The target is an inositol-phosphate phosphatase from Actinomycetes, and the sequence shown may be one domain of it. Enzymes of this family remove phosphate groups from inositol phosphates.

Target sequence: MSVFDVIGCSADELLNVGVAMAARGANVIRDLHGETGTISFKSSPTDAVTAADAASDTAIRGVLAARRVGDGLISEDGPPAASSTALRWVVDPLDGTTNYVHGLPHIAVSVACEALVDGAWQAIVGVVSDVLRDEVFSAVLGCGARLGEAAISVNEPVTLSRAVVATGFGYRPAVRQRQADALRRVAPIVADVRATGSSALDLCWTAAGRIDAYWEDELSPWDWAAGRLIVREAGGWTSVLGDGILAAGPHLHAELDTLLTG

The binder is a nanobody, a single antibody domain that usually makes most of its contacts through three loops, CDR1 to CDR3. Its residues are numbered straight along the chain, not by an antibody scheme.

Starting binder: EVQLVESGGGQVETGGSLRLSCQASGSGITIDFAAWFRQRPGKEREFVATIIVAEDSTTYGSSVKGRFTISRDNAKSTVYLQMNSLKPEDTAVYYCYAIVVDSSSWGQGTQVTVSS

Co-folded model of the target and the binder:
């Protein structure tokens, strides 16, 4: 008996809602981004990214309200909504805000659906839209992970010396010191390191085998909720790292976990 | 697809005021979000103001904060930009962007010219 049988809602219905939410967010971000080619830097860049975040959040909420009466919402932007259906959506309306400001392409919308099962919220649908590449990563619990219609999987096995790994950095000096110390342990051992600026896309690229692993130790739930499910459905392992996540194929995960926590 | 009609542009002297309007076409249209952008001659488009209607939340570009006010009239499906203490540097084509229900659109633009 699947979780979908228990909650009385089909996998296709929830996936279609998640895809529609991510698509509408991505569309308004492209509208605001593409009309200028770049957002003007004569006014504050913070004001421009705030407009794109707010537009995406508003568009996503519009789809949710039209398609899902009573579902809950946790979003990086705007107020949360309580669930009356035992379903909730965990949303990042614009991942990669620094990239957006600088005109770099790693920007995404991340949408996850979670079901309340035995007192705990469990991800059942994950969708991440790569806004500028127009790529959609998705997963349904128990049904595998996809890029568009194509099945995807993590790289496995991967040894440390062959691994291309990604990470990211917080804003506070103390957090960045800790993250730099971790990177000092990893960088001499792996094949290469990336810091792309989008947690959601790094998780999806790990799931698709474009990179071998991703870690970051200070994140919010909307940063990883969709991407974590996508990695797991692609055959990857995920674990908690501080307030964040470590994701990779099974062999590399075990070795990186030792290195990052040792 | 929703159509947005901007109006209220024109020529005004330095220190003057103008009010721009952006009206969504159709009956019963609810604007959920609106933004004003402007494009000065030979420059890239820049952010001016936003409003999130449900939250009554507004944000302004630093060059216009304190002089411009964005507002709305839901009954008329219209968003306004009140522009006070205008300067020659405010001369631009002003564009409205709005999100309604399942659609979003740009207006065609309205010219504002501030003479010295």
């Amino acid at each position: 008996m699947s979780v979908f049988d228990v909650i009385g809602c089909s996998a296709d219905e929830l996936l279609n809602v998640g895809v529609a939410m991510a698509a509408r967010g991505a569309n308004v971000i492209r509208d605001l981004h593409g009309e200028t080619g770049t957002i003007s830097f004569k006014s504050s860049p913070t004001d421009a990214v705030t407009a794109a975040d707010a537009a995406s959040d508003t568009a996503i909420r519009g789809v949710l309200a039209a398609r899902r009466v009573g579902d809950g919402l946790i979003s990086e932007d705007g107020p949360p909504a309580a669930s009356s259906t035992a379903l909730r959506w965990v949303v990042d309306p614009l991942d990669g805000t620094t990239n957006y400001v600088h005109g770099l392409p790693h920007i995404a919308v991340s949408v996850a659906c979670e079901a309340l099962v035995d007192g705990a919220w469990q991800a059942i649908v994950g969708v991440v839209s790569d806004v500028l590449r127009d790529e959609v990563f998705s997963a349904v619990l128990g049904c595998g992970a996809r890029l568009g219609e194509a099945a995807i999987s993590v790289n496995e096995p991967v040894t440390l010396s062959r691994a291309v790994v990604a990470t990211g950095f917080g804003y506070r000096p103390a957090v960045r010191q800790r993250q730099a110390d971790a990177l000092r342990r990893v960088a001499p051992i792996v094949a290469d390191v990336r810091a792309t600026g989008s947690s959601a896309l790094d998780l999806c690229w790990t799931a698709a085998g474009r990179i071998d692993a991703y870690w970051e130790d200070e994140l919010s739930p909307w940063d990883w909720a969709a991407g974590r499910l996508i990695v797991r459905e692609a055959g990857g392992w995920t674990s908690v790292l501080g307030d964040g996540i470590l994701a990779a194929g099974p062999h590399l995960h075990a070795e990186l976990d030792t290195l990052l926590t040792g | 697809e929703v159509q947005l009609v901007e109006s209220g542009g024109g020529q005004v002297e330095t220190g003057g005021s103008l009010r721009l309007s952006c009206q969504a076409s159709g009956s019963g249209i609810t604007i959920d979000f609106a933004a004003w952008f402007r494009q000065r001659p030979g420059k890239e488009r820049e952010f001016v103001a936003t409003i999130i209607v449900a939250e009554d939340s507004t944000t302004y570009g630093s060059s216009v904060k304190g002089r411009f006010t964005i507002s709305r009239d839901n009954a008329k499906s219209t968003v306004y930009l009140q522009m006070n203490s205008l300067k020659p540097e405010d001369t631009a084509v002003y564009y409205c962007y709005a999100i309604v229900v399942d659609s979003s659109s740009w207006g065609q633009g309205t010219q504002v010219t501030v003479s010295s």

The site on the target is built mainly from two helical stretches. One runs from R24 to L32 and offers charged R24 and D31 beside greasy V28 and L32. The other, from D47 to A59, is rich in alanine, so its surface is shallow and largely nonpolar. Loop residues I39 to S44 and the pair G78 and P79 lie at the edges.

In the starting model, the binder's F33 (CDR1) and I52 (CDR2) rest on the alanine-rich stretch, while Y97, I99 and S104 (all CDR3) face the R24–L32 stretch. Every structure and every effect on binding described here is a computer prediction; nothing was measured in a laboratory.

Each step below tries one replacement on the baseline, the best design so far.

### Step 1: Y97N

Y97 sits in CDR3, where its ring lies against the target's D31 and L32 and its side chain hydrogen-bonds to D31. Y97N swaps that large aromatic for a small, polar amide.

As far as binding the target goes, Y97N is predicted to be strongly detrimental. The baseline stays as it was. The model settles on no reliable placement for N97, so its contacts can't be read. A likely reason is that asparagine is too small and polar to replace the ring's nonpolar contact with L32.

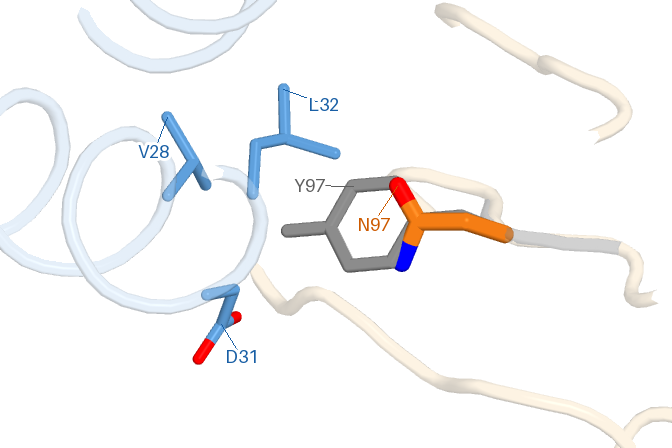
Y97N in close-up, with the old side chain gray, the new one orange and the target's V28, D31 and L32 blue. Only one of the repeated predictions is pictured each time, with dashes for its possible hydrogen bonds; some don't hold up in repeat predictions, and the text doesn't count them.

### Step 2: E55D

E55 is in CDR2. Its only noted contact is an awkward one: its negative charge lies near the target's D57, also negative. E55D keeps the charge on a shorter side chain.

E55D makes predicted binding no different, to within a small margin, and the baseline is unchanged. D55 has no lasting contact with the target. Perhaps little changes because the old residue had no favorable contact to lose.

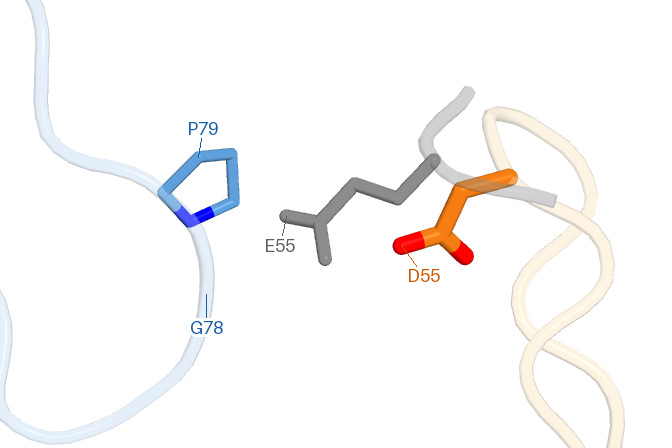
E55D in close-up, beside the target's G78 and P79.

### Step 3: F33L

F33, in CDR1, lays its ring over the target's A54, A55 and T58. F33L keeps the side chain nonpolar but makes it smaller and removes the aromatic ring.

If the binder takes on F33L, its engagement with the target will likely be badly impaired, so F33 stays. No dependable pose emerges for L33. The probable cause is lost contact area: on a surface of small alanines, a broad ring can cover more than leucine does.

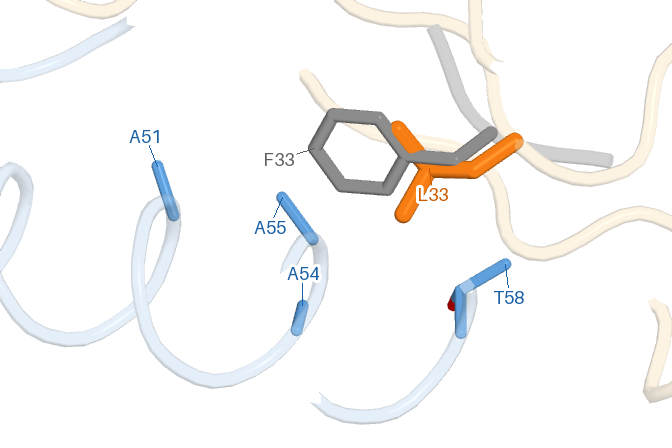
F33L in close-up, over the target's A51, A54, A55 and T58.

### Step 4: Y97F

Position 97 comes up again. Y97F keeps the aromatic ring that touches D31 and L32 but removes the hydroxyl, and with it the side chain's hydrogen bond to D31.

As far as binding the target goes, Y97F is predicted to be highly beneficial, and it joins the baseline. F97 still lies against D31 and L32 and now reaches V28 too. Elsewhere, F37 gains contact with I39, E55 with P79, and the backbone of S103 hydrogen-bonds to R24. A nonpolar ring probably suits the greasy V28 and L32 better than one carrying a polar group, by enough to outweigh the lost bond.

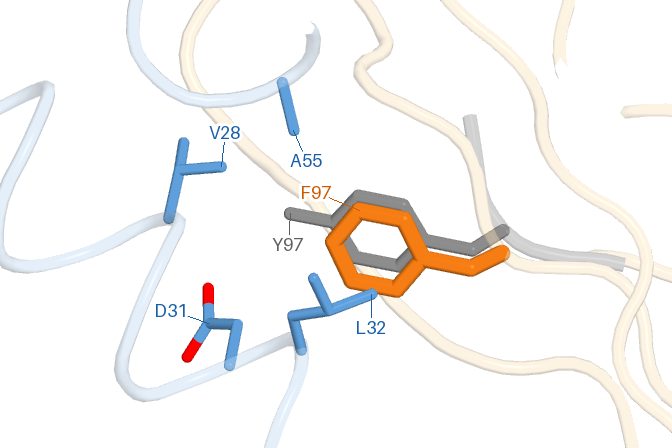
Y97F in close-up, with the target's V28, D31, L32 and A55.

### Step 5: E55D

The same replacement now meets a different baseline. Here E55 still lies near D57's like charge, but it also touches the target's P79.

E55D makes binding no different, by prediction, and E55 is kept. D55 again holds no steady contact, so the touch on P79 is gone. Around it, F37 shifts from I39 to F41, E44 gains a hydrogen bond to S40, and R45 loses a backbone-to-backbone bond with S40. The contact with P79 seems to be worth little, or its loss is offset by these shifts.

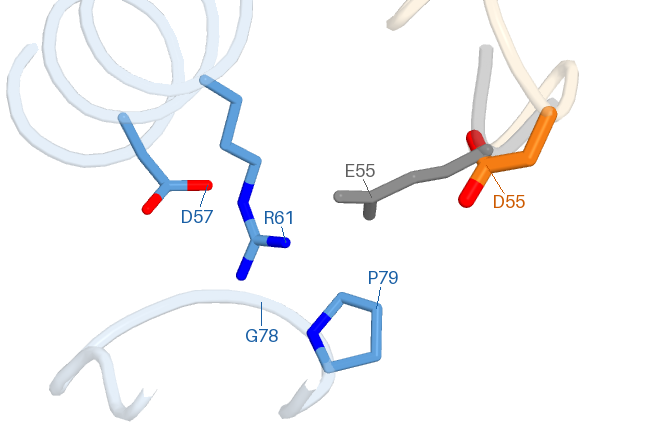
E55D in close-up on the newer baseline, with the target's D57, R61, G78 and P79.

### Step 6: V101I

V101 is a CDR3 residue that only grazes the target's R24. V101I adds one carbon to a side chain that stays nonpolar.

If the binder takes on V101I, its engagement with the target will likely be preserved, with no clear gain, so V101 remains. The backbone of I101 now hydrogen-bonds to R24, yet the prediction hardly moves. The extra carbon finds no new partner, which may be why its size matters so little.

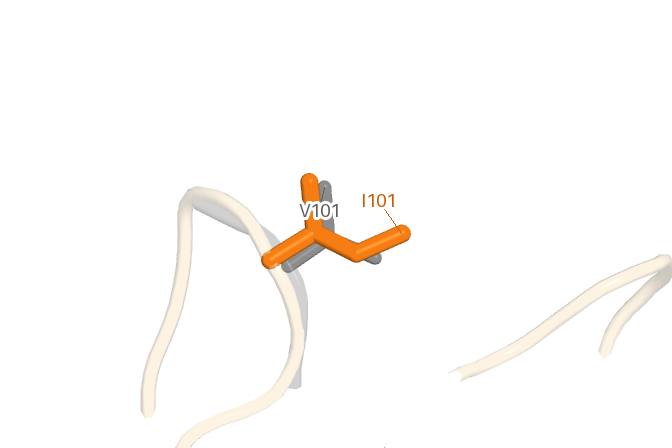
V101I in close-up, with no target residue near enough to be drawn.

### Step 7: F33W

F33 still covers A54, A55 and T58. F33W puts a larger aromatic in its place.

As far as binding the target goes, F33W is predicted to be detrimental, and the baseline keeps F33. W33 touches A51, A55 and T58 but gives up A54, and the neighboring I52 loses A54 as well. New hydrogen bonds from E44 to the backbone of K42, and from the backbone of V101 to R24, don't make up for it. Tryptophan is probably too bulky to sit here without disturbing its surroundings.

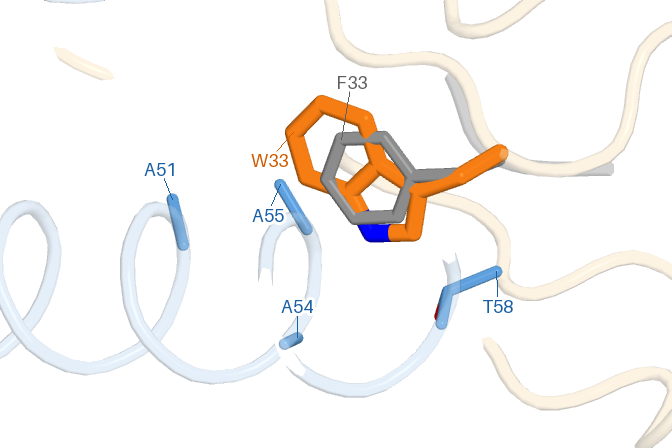
F33W in close-up, with the target's A51, A54, A55 and T58.

### Step 8: V101P

V101 has only its slight brush with R24 to lose. V101P replaces it with proline, which is also nonpolar.

V101P makes binding stronger, according to the model, and it joins Y97F in the baseline. P101 itself does no more than V101 did. The changes lie elsewhere: the backbone of neighboring V100 hydrogen-bonds to R24, E44 bonds to the backbone of S43, and F37 moves from I39 to F41, while T50 loses its contact with T59. The contacts at position 101 don't explain the gain.

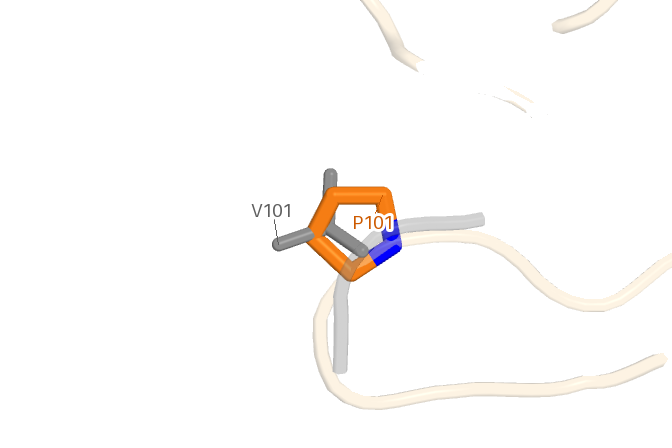
V101P in close-up, with no target residue near enough to be drawn.

### Step 9: I99V

I99, in CDR3, touches the target's V28 and A55, bridging the two helical stretches. I99V trims one carbon and stays nonpolar.

If the binder takes on I99V, its engagement with the target will likely be enhanced, and the baseline now carries Y97F/V101P/I99V. V99 keeps V28 and trades A55 for A59, while F33 adds A51 to its contacts. E44 loses its bond to the backbone of S43. The slimmer side chain may simply fit more snugly between the two stretches.

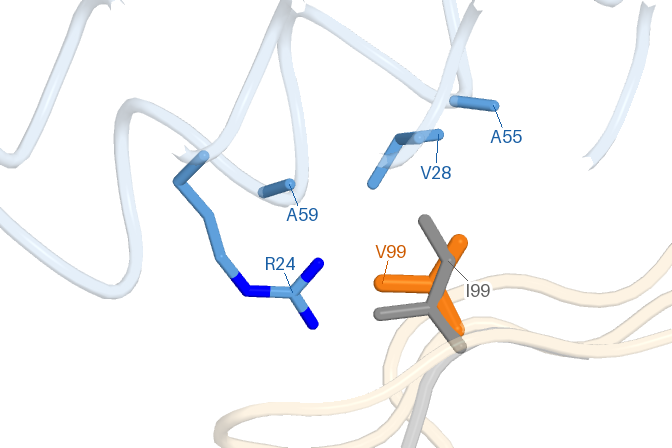
I99V in close-up, with the target's R24, V28, A55 and A59.

### Step 10: F97W

F97 lies against V28, D31 and L32. F97W enlarges the aromatic and brings back a polar group.

As far as binding the target goes, F97W is predicted to be strongly detrimental, and F97 stays. W97 reaches V28, L32 and A55 and even hydrogen-bonds to D31, but V99 loses A59, E44 loses its bond to S40, and R45 loses I39. Tryptophan's extra bulk is the likeliest problem, and a bond to D31 doesn't rescue it.

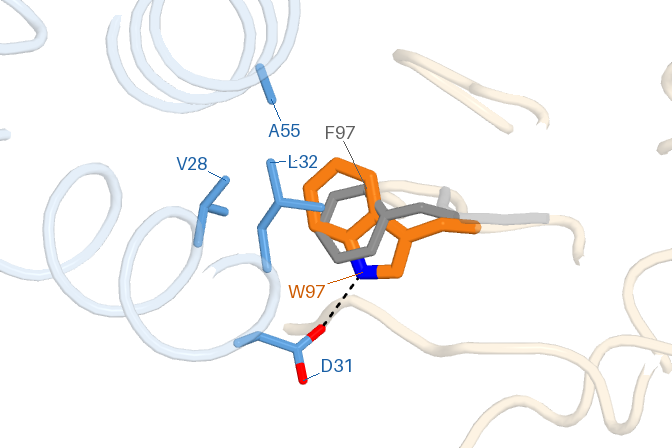
F97W in close-up, with the target's V28, D31, L32 and A55.

### Step 11: S104T

S104, near the end of CDR3, hydrogen-bonds to the target's D31. S104T keeps the hydroxyl and adds a methyl group.

S104T makes predicted binding much weaker, so S104 stays. T104 keeps the bond to D31 and touches V28, but F97 loses its own contact with V28, and F37 loses F41. Even one added carbon seems to be too much here.

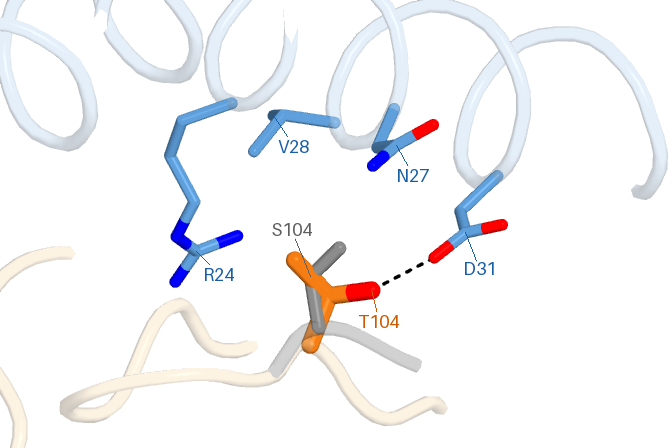
S104T in close-up, with the target's R24, N27, V28 and D31.

### Step 12: F97M

F97 still spans V28, D31 and L32. F97M offers a nonpolar side chain with no ring.

If the binder takes on F97M, its engagement with the target will likely be severely impaired, and the baseline holds. M97 touches only L32, and F33 loses A51. Being nonpolar is apparently not enough; the aromatic ring seems to matter.

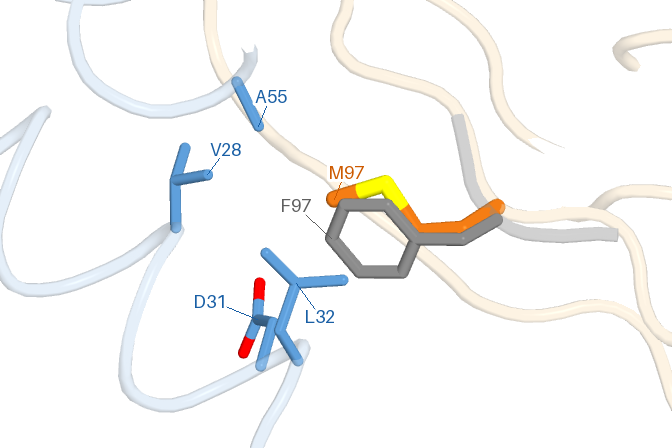
F97M in close-up, with the target's V28, D31, L32 and A55.

### Step 13: S104H

S104 has its single bond to D31. S104H brings in a much larger, polar ring.

As far as binding the target goes, S104H is predicted to be detrimental, and S104 remains. The new residue gains on paper: H104 hydrogen-bonds to both R24 and D31 and touches N27, V28 and D31. R45 also forms a salt bridge with E35. In exchange, F37 loses F41 and E44 loses S40. The histidine's size probably costs more than its added contacts return.

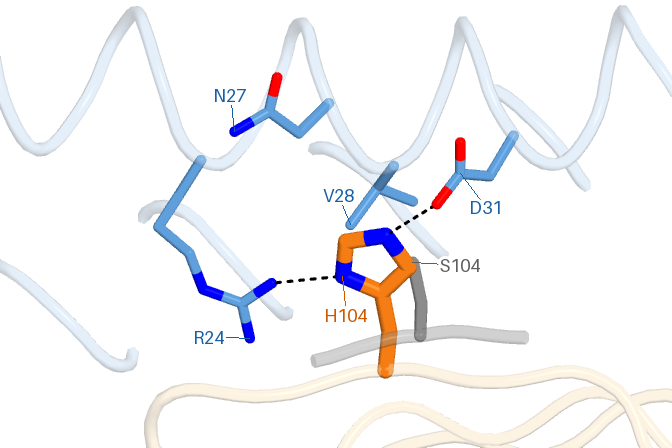
S104H in close-up, with the target's R24, N27, V28 and D31.

### Step 14: F33L

F33 now covers A51, A54, A55 and T58. F33L is the replacement from step 3, on a later baseline.

F33L makes binding weaker, the model suggests, and F33 is kept. This time L33 has a readable pose and holds A54, A55 and T58, but it loses A51, as does the neighboring T50. That fits the earlier inference that the smaller, ringless side chain covers too little.

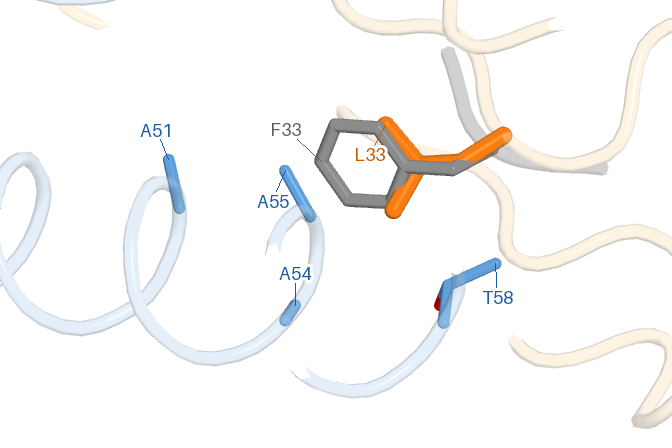
F33L in close-up on the later baseline, with the target's A51, A54, A55 and T58.

### Step 15: S104M

S104 again stands to lose its bond to D31. S104M is long and nonpolar.

If the binder takes on S104M, its engagement with the target will likely be severely impaired, so the baseline stands. No trustworthy pose appears for M104. Methionine is both larger than serine and unable to replace its hydroxyl beside a charged aspartate, which probably explains the drop.

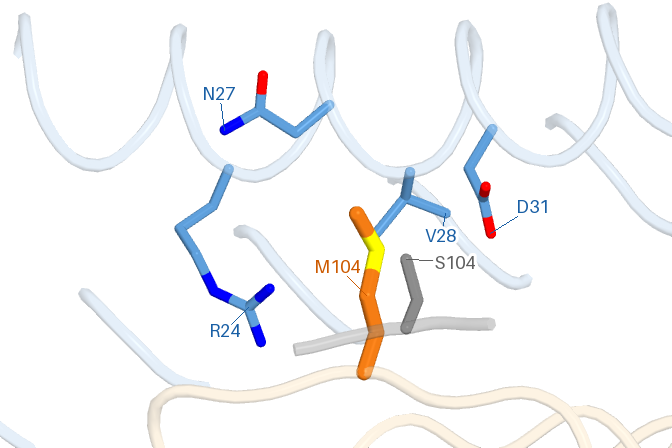
S104M in close-up, with the target's R24, N27, V28 and D31.

### The design that results

The best design carries Y97F/V101P/I99V, and its predicted binding is far stronger than the starting binder's.

Final binder: EVQLVESGGGQVETGGSLRLSCQASGSGITIDFAAWFRQRPGKEREFVATIIVAEDSTTYGSSVKGRFTISRDNAKSTVYLQMNSLKPEDTAVYYCFAVVPDSSSWGQGTQVTVSS

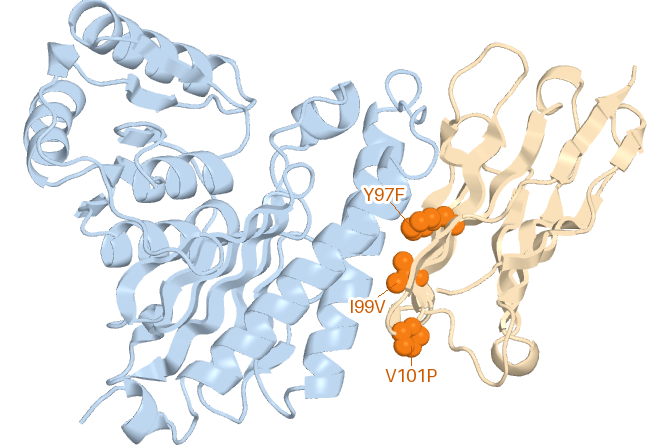
The whole final complex, with the target pale blue, the binder pale orange and the side chains that differ from the start shown as orange spheres.

### What this target wants from a binder

The predictions favor a nonpolar aromatic of phenylalanine's size at position 97, set against V28, D31 and L32. Asparagine, tryptophan and methionine all fare far worse there, and tyrosine clearly trails phenylalanine. A hydrogen bond to D31 from this position is no substitute for the right shape and polarity.

Position 33 also favors phenylalanine, spread over A51, A54, A55 and T58. Leucine appears too small and tryptophan too large.

Position 104 favors serine: small, and bonded to D31. Threonine and histidine keep that bond and still lose ground, so the predictions advise against added bulk even when it brings new contacts.

At position 99, valine is favored over isoleucine beside V28 and A59, though nothing smaller was tried. At 101, proline is favored and isoleucine changes little, for reasons the contacts leave open. Position 55 tolerates either acid, so it looks like a poor place to seek large gains.

Overall, the predictions favor close-fitting nonpolar side chains over the alanines, V28 and L32, with a small polar residue at D31. They caution against judging a replacement by how many contacts it adds.